The target is an AMP-binding enzyme family protein from Mycobacteriaceae.

Target sequence: MAASSNPDRTAVVCGDVRLTTQQLSDLADGGAGVVAGSNAQHVAYVGTGGVMLPLLIFASARAGLAFTPINYRLSAEAIQTLIRRLPEPLVIADGRYRDMVGDVGRQTMLSDEFLAAAHTATPAAQVADPDAVAIVLFTSGTTSVPKAVELSHNNLTTYVTGTVDFDSAGPTTRR

Starting minibinder: RRPRFVDVRVRDGDRVANVRLDLSAPSPEDAMREVVRNHPDFFGEEYYSAGNAADFYEQLEQVVVAYHFFLN

All structures here are predictions, and every change in binding is a computational model's judgement of them, not a measurement.

Round 1 mutates Phe69 to Leu in the binder's second helix, where the ring rests against target Ala11. Predicted binding is stronger, and this variant becomes the current lead. Leucine only grazes target Ala11, Val12 and Pro54, and binder Phe42 loses a backbone hydrogen bond to target Lys147. The contacts do not explain the gain, though a smaller side chain may be easier to accommodate here.

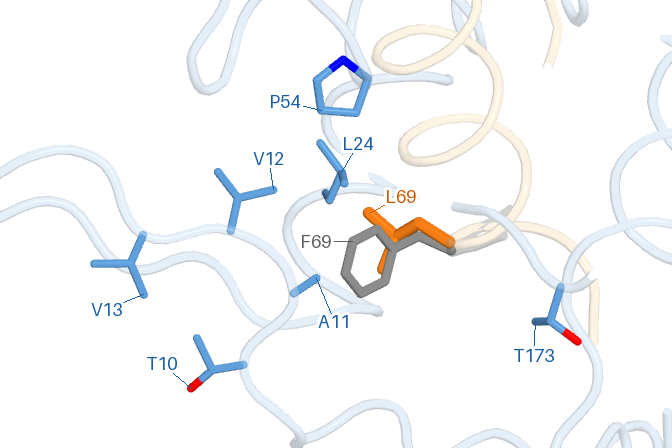
Phe69 (gray) to Leu (orange), with target residues in blue, including Ala11, Val12 and Pro54. Here and below, any dashes link polar atoms that lie close in one sampled model; the description keeps to bonds found in a majority of the models.

Round 2 changes Glu46 to Leu in a binder loop, where the glutamate lies against target Thr142 and Thr143. Predicted affinity is essentially unchanged, so Glu46 stays. Leucine just brushes Thr142, and probably finds little to bury itself against on this polar target loop.

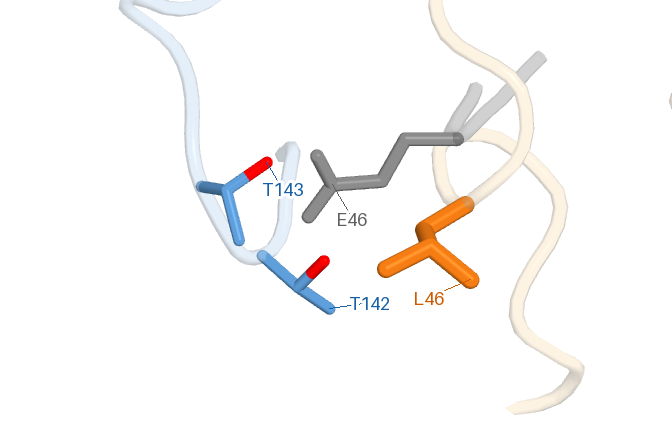
Glu46 to Leu, beside target Thr142 and Thr143.

Round 3 tries Leu60 to Met, at a second-helix position touching target Leu137 and Tyr159. The modelled interface is about as good as before, and the current lead stands. Methionine keeps both contacts and reaches target Leu151, while binder Gln59 loses its hydrogen bond to the backbone of target Pro69. Either hydrophobic side chain seems adequate for this patch.

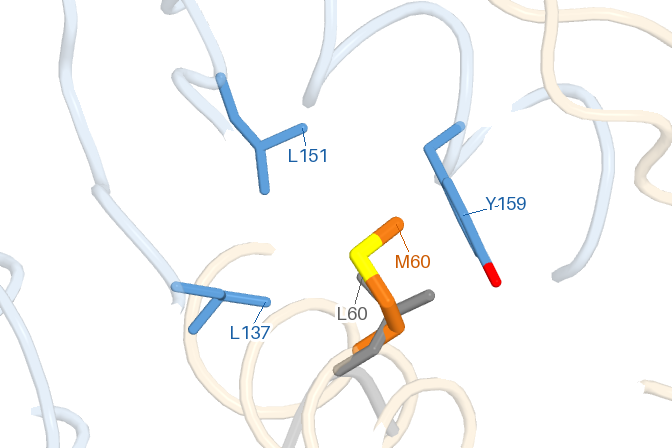
Leu60 to Met, with target Leu137, Leu151 and Tyr159.

In round 4 the mutation is Arg9 to Gln, on the binder's first strand. The arginine lies against target Glu150, forming both a salt bridge and a backbone-to-backbone hydrogen bond. Predicted binding holds level, and the mutation is not kept. Glutamine retains only the backbone bond, which suggests that strand pairing matters more here than the charge, although contacts gained elsewhere may compensate.

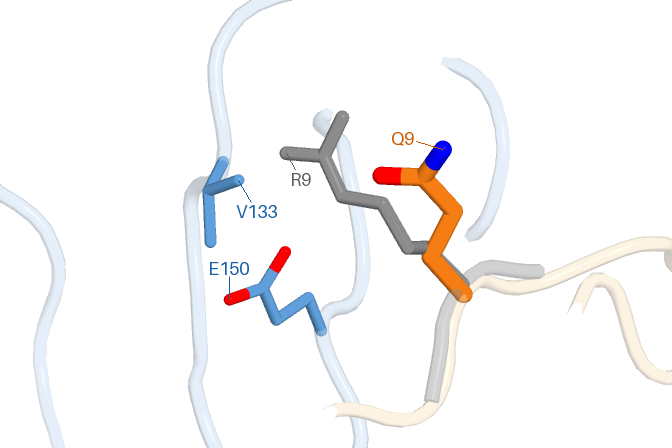
Arg9 to Gln, with target Val133 and Glu150.

Round 5 takes Glu58 to Gln in the second helix, where the acid forms a salt bridge with target Arg73. By the model, the variant is about as likely to bind as the current lead, which stays in place. Glutamine makes no lasting contact with the target. The salt bridge apparently adds little, as is common for charge pairs exposed to water.

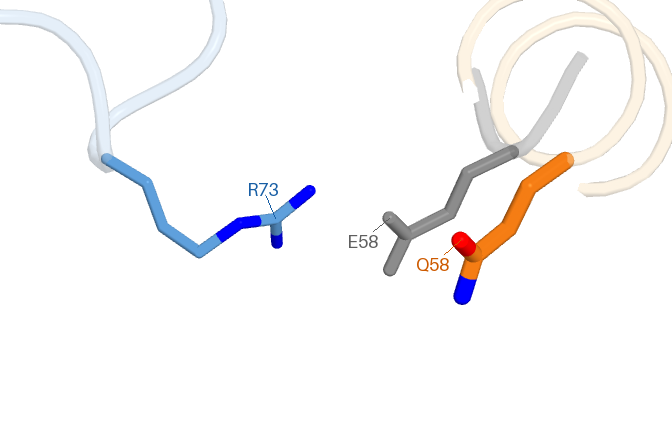
Glu58 to Gln, near target Arg73.

Round 6 mutates His68 to Tyr, toward the end of the same helix, where histidine touches target Val160. There is no appreciable change in predicted affinity, and His68 remains. Tyrosine contacts target Phe166 as well as Val160, but the extra contact may be too peripheral to count.

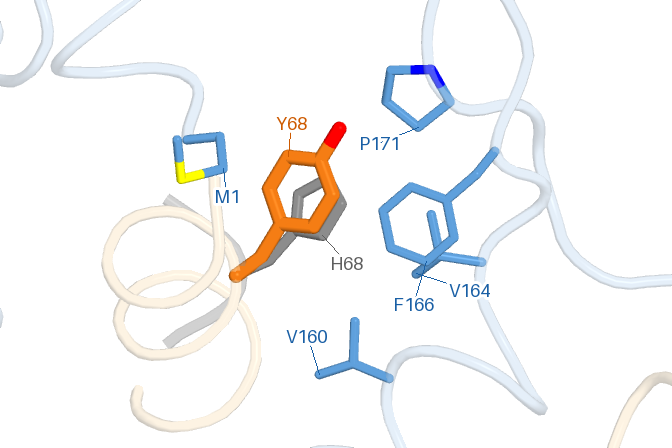
His68 to Tyr, with target residues including Val160 and Phe166.

Round 7 changes His68 to Trp, again replacing the ring that sits on target Val160. The result is neither a better nor a poorer predicted binder and is set aside. Tryptophan spreads across target Val160, Phe166, Gly170 and Pro171. With three different rings performing alike, covering more of this surface seems to bring no net benefit.

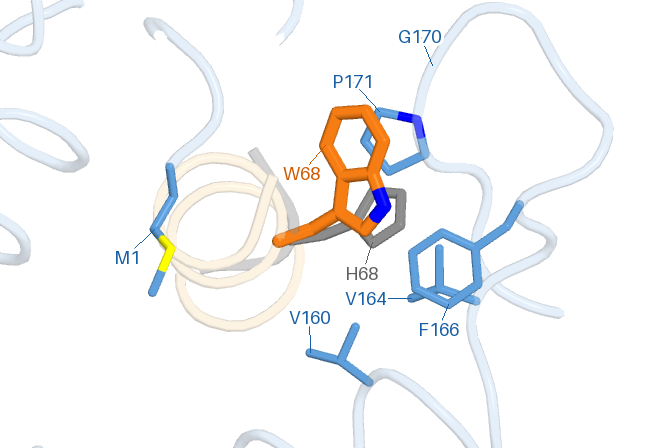
His68 to Trp, with target residues including Val160, Phe166, Gly170 and Pro171.

Round 8 tests Phe56 to Glu in the second helix, where the phenyl ring nestles against target Leu137, Thr139 and Val149. Predicted binding is far weaker, and the current lead keeps Phe56. Glutamate still touches Thr139 and hydrogen bonds to the side chain and backbone of target Ser140, but leaves Leu137 and Val149. The new polar bonds probably cannot repay the lost hydrophobic packing and the cost of bringing a charge near nonpolar residues.

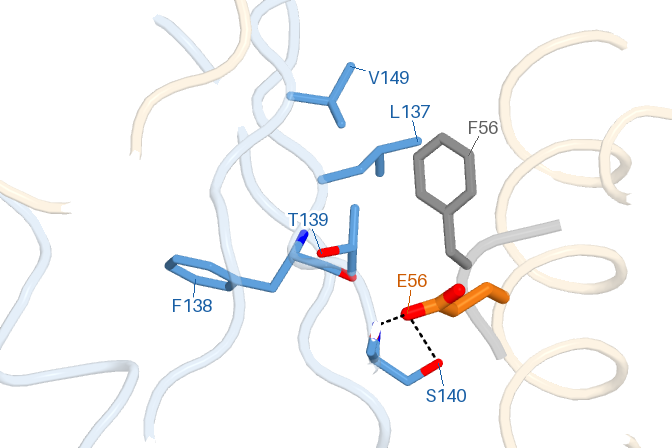
Phe56 to Glu, with target residues including Leu137, Thr139, Ser140 and Val149.

Round 9 mutates Phe43 to Glu, in a binder loop where the ring lies against target Lys147. The modelled interface deteriorates sharply, so the mutation is dropped. Despite its complementary charge, glutamate hardly reaches the lysine, and contacts near the binder's N-terminus rearrange. A ring can cover lysine's long hydrocarbon stem and attract its positive charge, which may be why it serves better here.

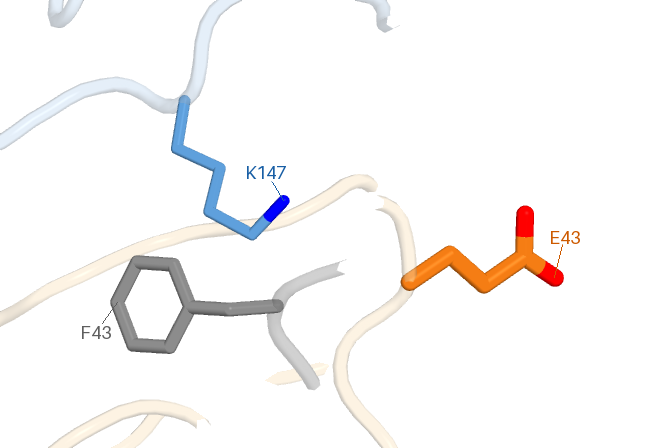
Phe43 to Glu beside target Lys147, with the old binder laid onto the new pose.

Round 10 changes Tyr67 to Ile in the second helix. The tyrosine touches target His153 and Leu156 and hydrogen bonds to the histidine. Predicted affinity decreases, and Tyr67 is retained. Isoleucine contacts target Phe58, Leu156 and Val160 but not His153, and binder Phe56 and Gln59 also lose contacts. The cause could be the missing ring, the missing hydrogen bond or the fit of a branched side chain; this mutation alone cannot separate them.

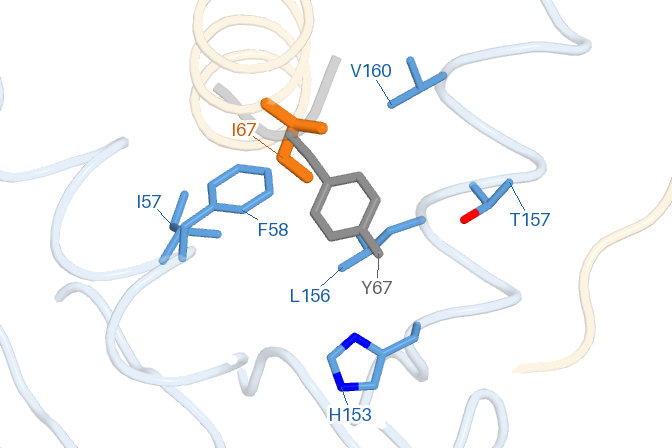
Tyr67 to Ile, with target residues including Phe58, His153, Leu156 and Val160.

Round 11 tries Asp55 to Tyr, early in the second helix, where aspartate hydrogen bonds to target Asn71 and forms a salt bridge with target Arg73. This variant is a better predicted binder and takes over as the current lead, with Leu69 carried along. Tyrosine gives up the salt bridge and leans on Asn71. The binder also shifts on the target, bringing its Val6 against target Tyr159 and its Glu46 against target Gly141. The gain may come from the ring's packing, the new pose or both.

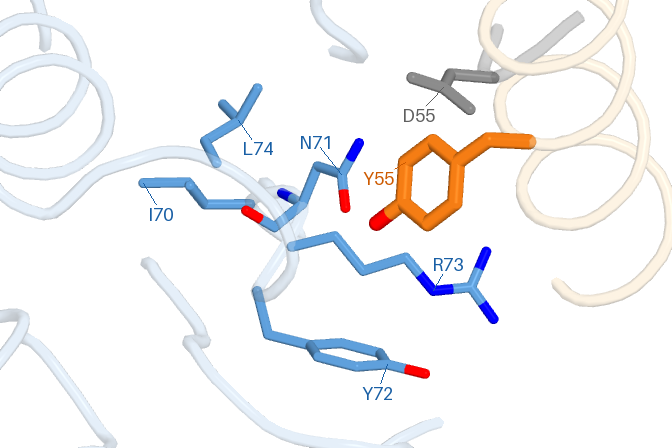
Asp55 to Tyr, with target residues including Asn71 and Arg73.

In round 12 the mutation is Val8 to Ala, on the first strand, where valine touches target Val149 and Leu151. The modelled interface improves, and Ala8 joins Tyr55 and Leu69 in the current lead. Alanine touches only Leu151, but binder Arg1 now meets target Val164, and binder Arg2 lies against target Tyr159 and hydrogen bonds to it. A smaller side chain may let the strand and N-terminus settle more favorably.

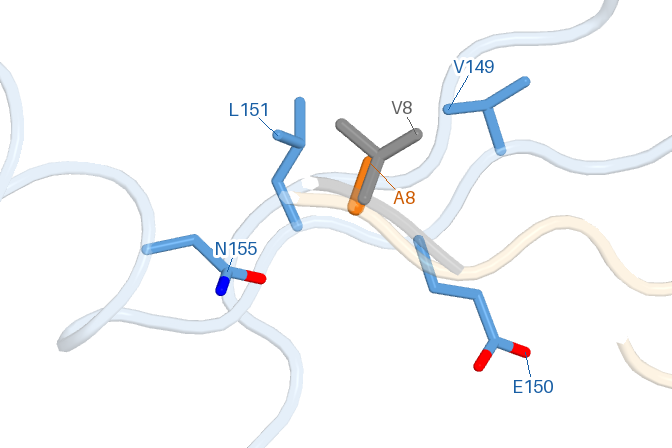
Val8 to Ala, with target Val149, Glu150, Leu151 and Asn155.

Round 13 mutates Ala66 to Glu, at a second-helix position facing target Pro54, Ile57 and Phe58. Predicted binding is much the same, so alanine stays. Glutamate contacts target Leu53, Pro54 and Ile57. Its methylene groups may supply the packing while its charge reaches water, which would explain why these nonpolar neighbors tolerate it.

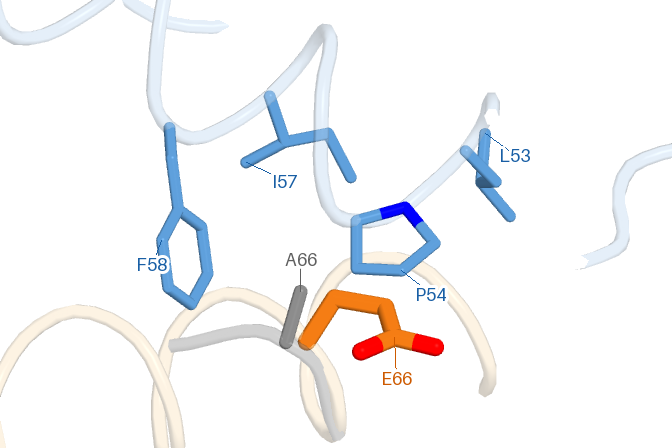
Ala66 to Glu, with target Leu53, Pro54, Ile57 and Phe58.

Round 14 takes Asn52 to Ala in the second helix, where asparagine touches target Ser140 and hydrogen bonds to its backbone. The model finds binding about equally likely, and the current lead is unchanged. Alanine keeps the contact without the hydrogen bond, so that bond appears dispensable.

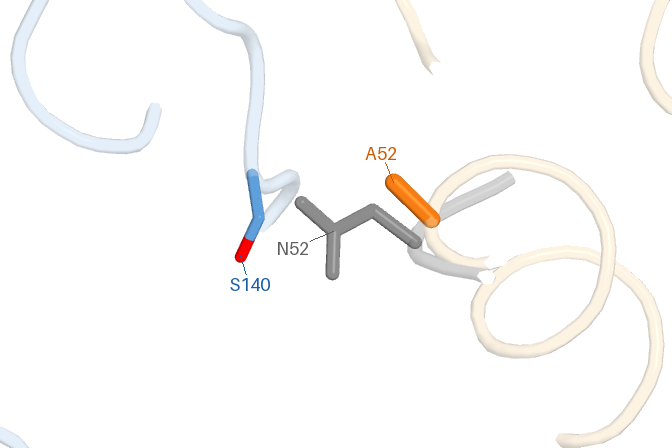
Asn52 to Ala, beside target Ser140.

Round 15 tests Tyr67 to Phe. In the current lead, this helix residue hydrogen bonds to target His153 and sits among target Ile57, Phe58, Leu156, Thr157 and Val160. Predicted affinity scarcely moves, and tyrosine is kept. Phenylalanine loses the hydrogen bond and fits against target Ile57, Ile135, Leu156 and Thr157. Set beside the isoleucine result, this suggests that the aromatic ring matters more than the hydroxyl.

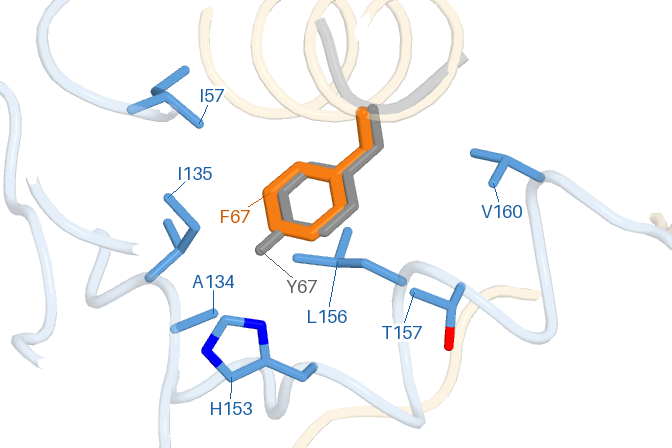
Tyr67 to Phe, with target residues including Ile57, Ile135, His153 and Leu156.

Round 16 changes Tyr48 to Leu in a binder loop. The tyrosine lies along target Thr139, Ser140 and Gly141 and hydrogen bonds to Thr139. The variant is a poorer predicted binder and is not carried forward. Leucine has no persistent target contact, and binder Glu46 loses its hydrogen bond to the backbone of target Thr142. Leucine probably lacks the reach and polar tip to engage this loop, though ring and hydroxyl are not tested separately.

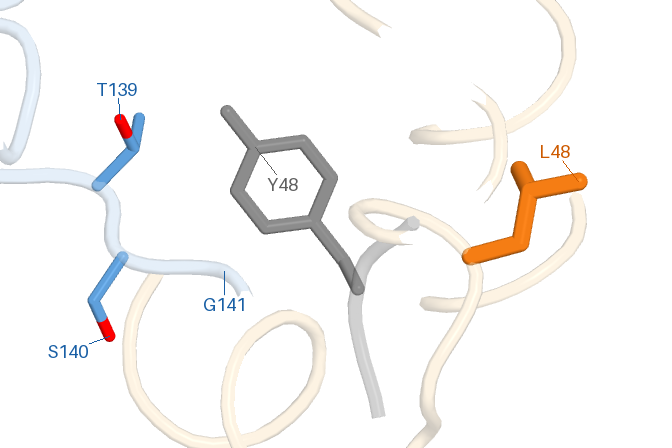
Tyr48 to Leu, with target Thr139, Ser140 and Gly141.

The best design overall is the lead from round 12, carrying Phe69 to Leu, Asp55 to Tyr and Val8 to Ala. Its predicted binding is far stronger than that of the start, and its interface is modelled with confidence.

Final minibinder: RRPRFVDARVRDGDRVANVRLDLSAPSPEDAMREVVRNHPDFFGEEYYSAGNAAYFYEQLEQVVVAYHLFLN

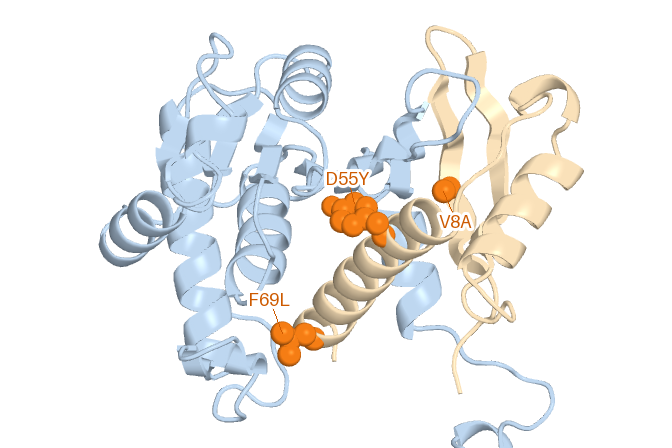
The whole final complex, with the target pale blue, the binder pale orange and side chains that differ from the start as orange spheres.

Against this target, the predictions favor a binder anchored by aromatic side chains: Phe56 on target Leu137, Thr139 and Val149, Phe43 on target Lys147, Tyr48 along target Thr139 to Gly141, and Tyr or Phe at position 67 beside target Ile57 and Leu156. They also prefer Tyr to Asp at binder position 55, against target Asn71, and the smaller residues Ala at 8 and Leu at 69. The binder's first strand pairs with the backbone of target Ala148 and Glu150, and either Leu or Met suits binder position 60.

The changes to avoid, by the model, are glutamate in place of binder Phe43 or Phe56, and aliphatic replacements such as Leu for Tyr48 or Ile for Tyr67. Larger rings at binder position 68 bring no predicted gain, and the polar side-chain interactions of binder Arg9, Asn52 and Glu58 can each be given up at little predicted cost.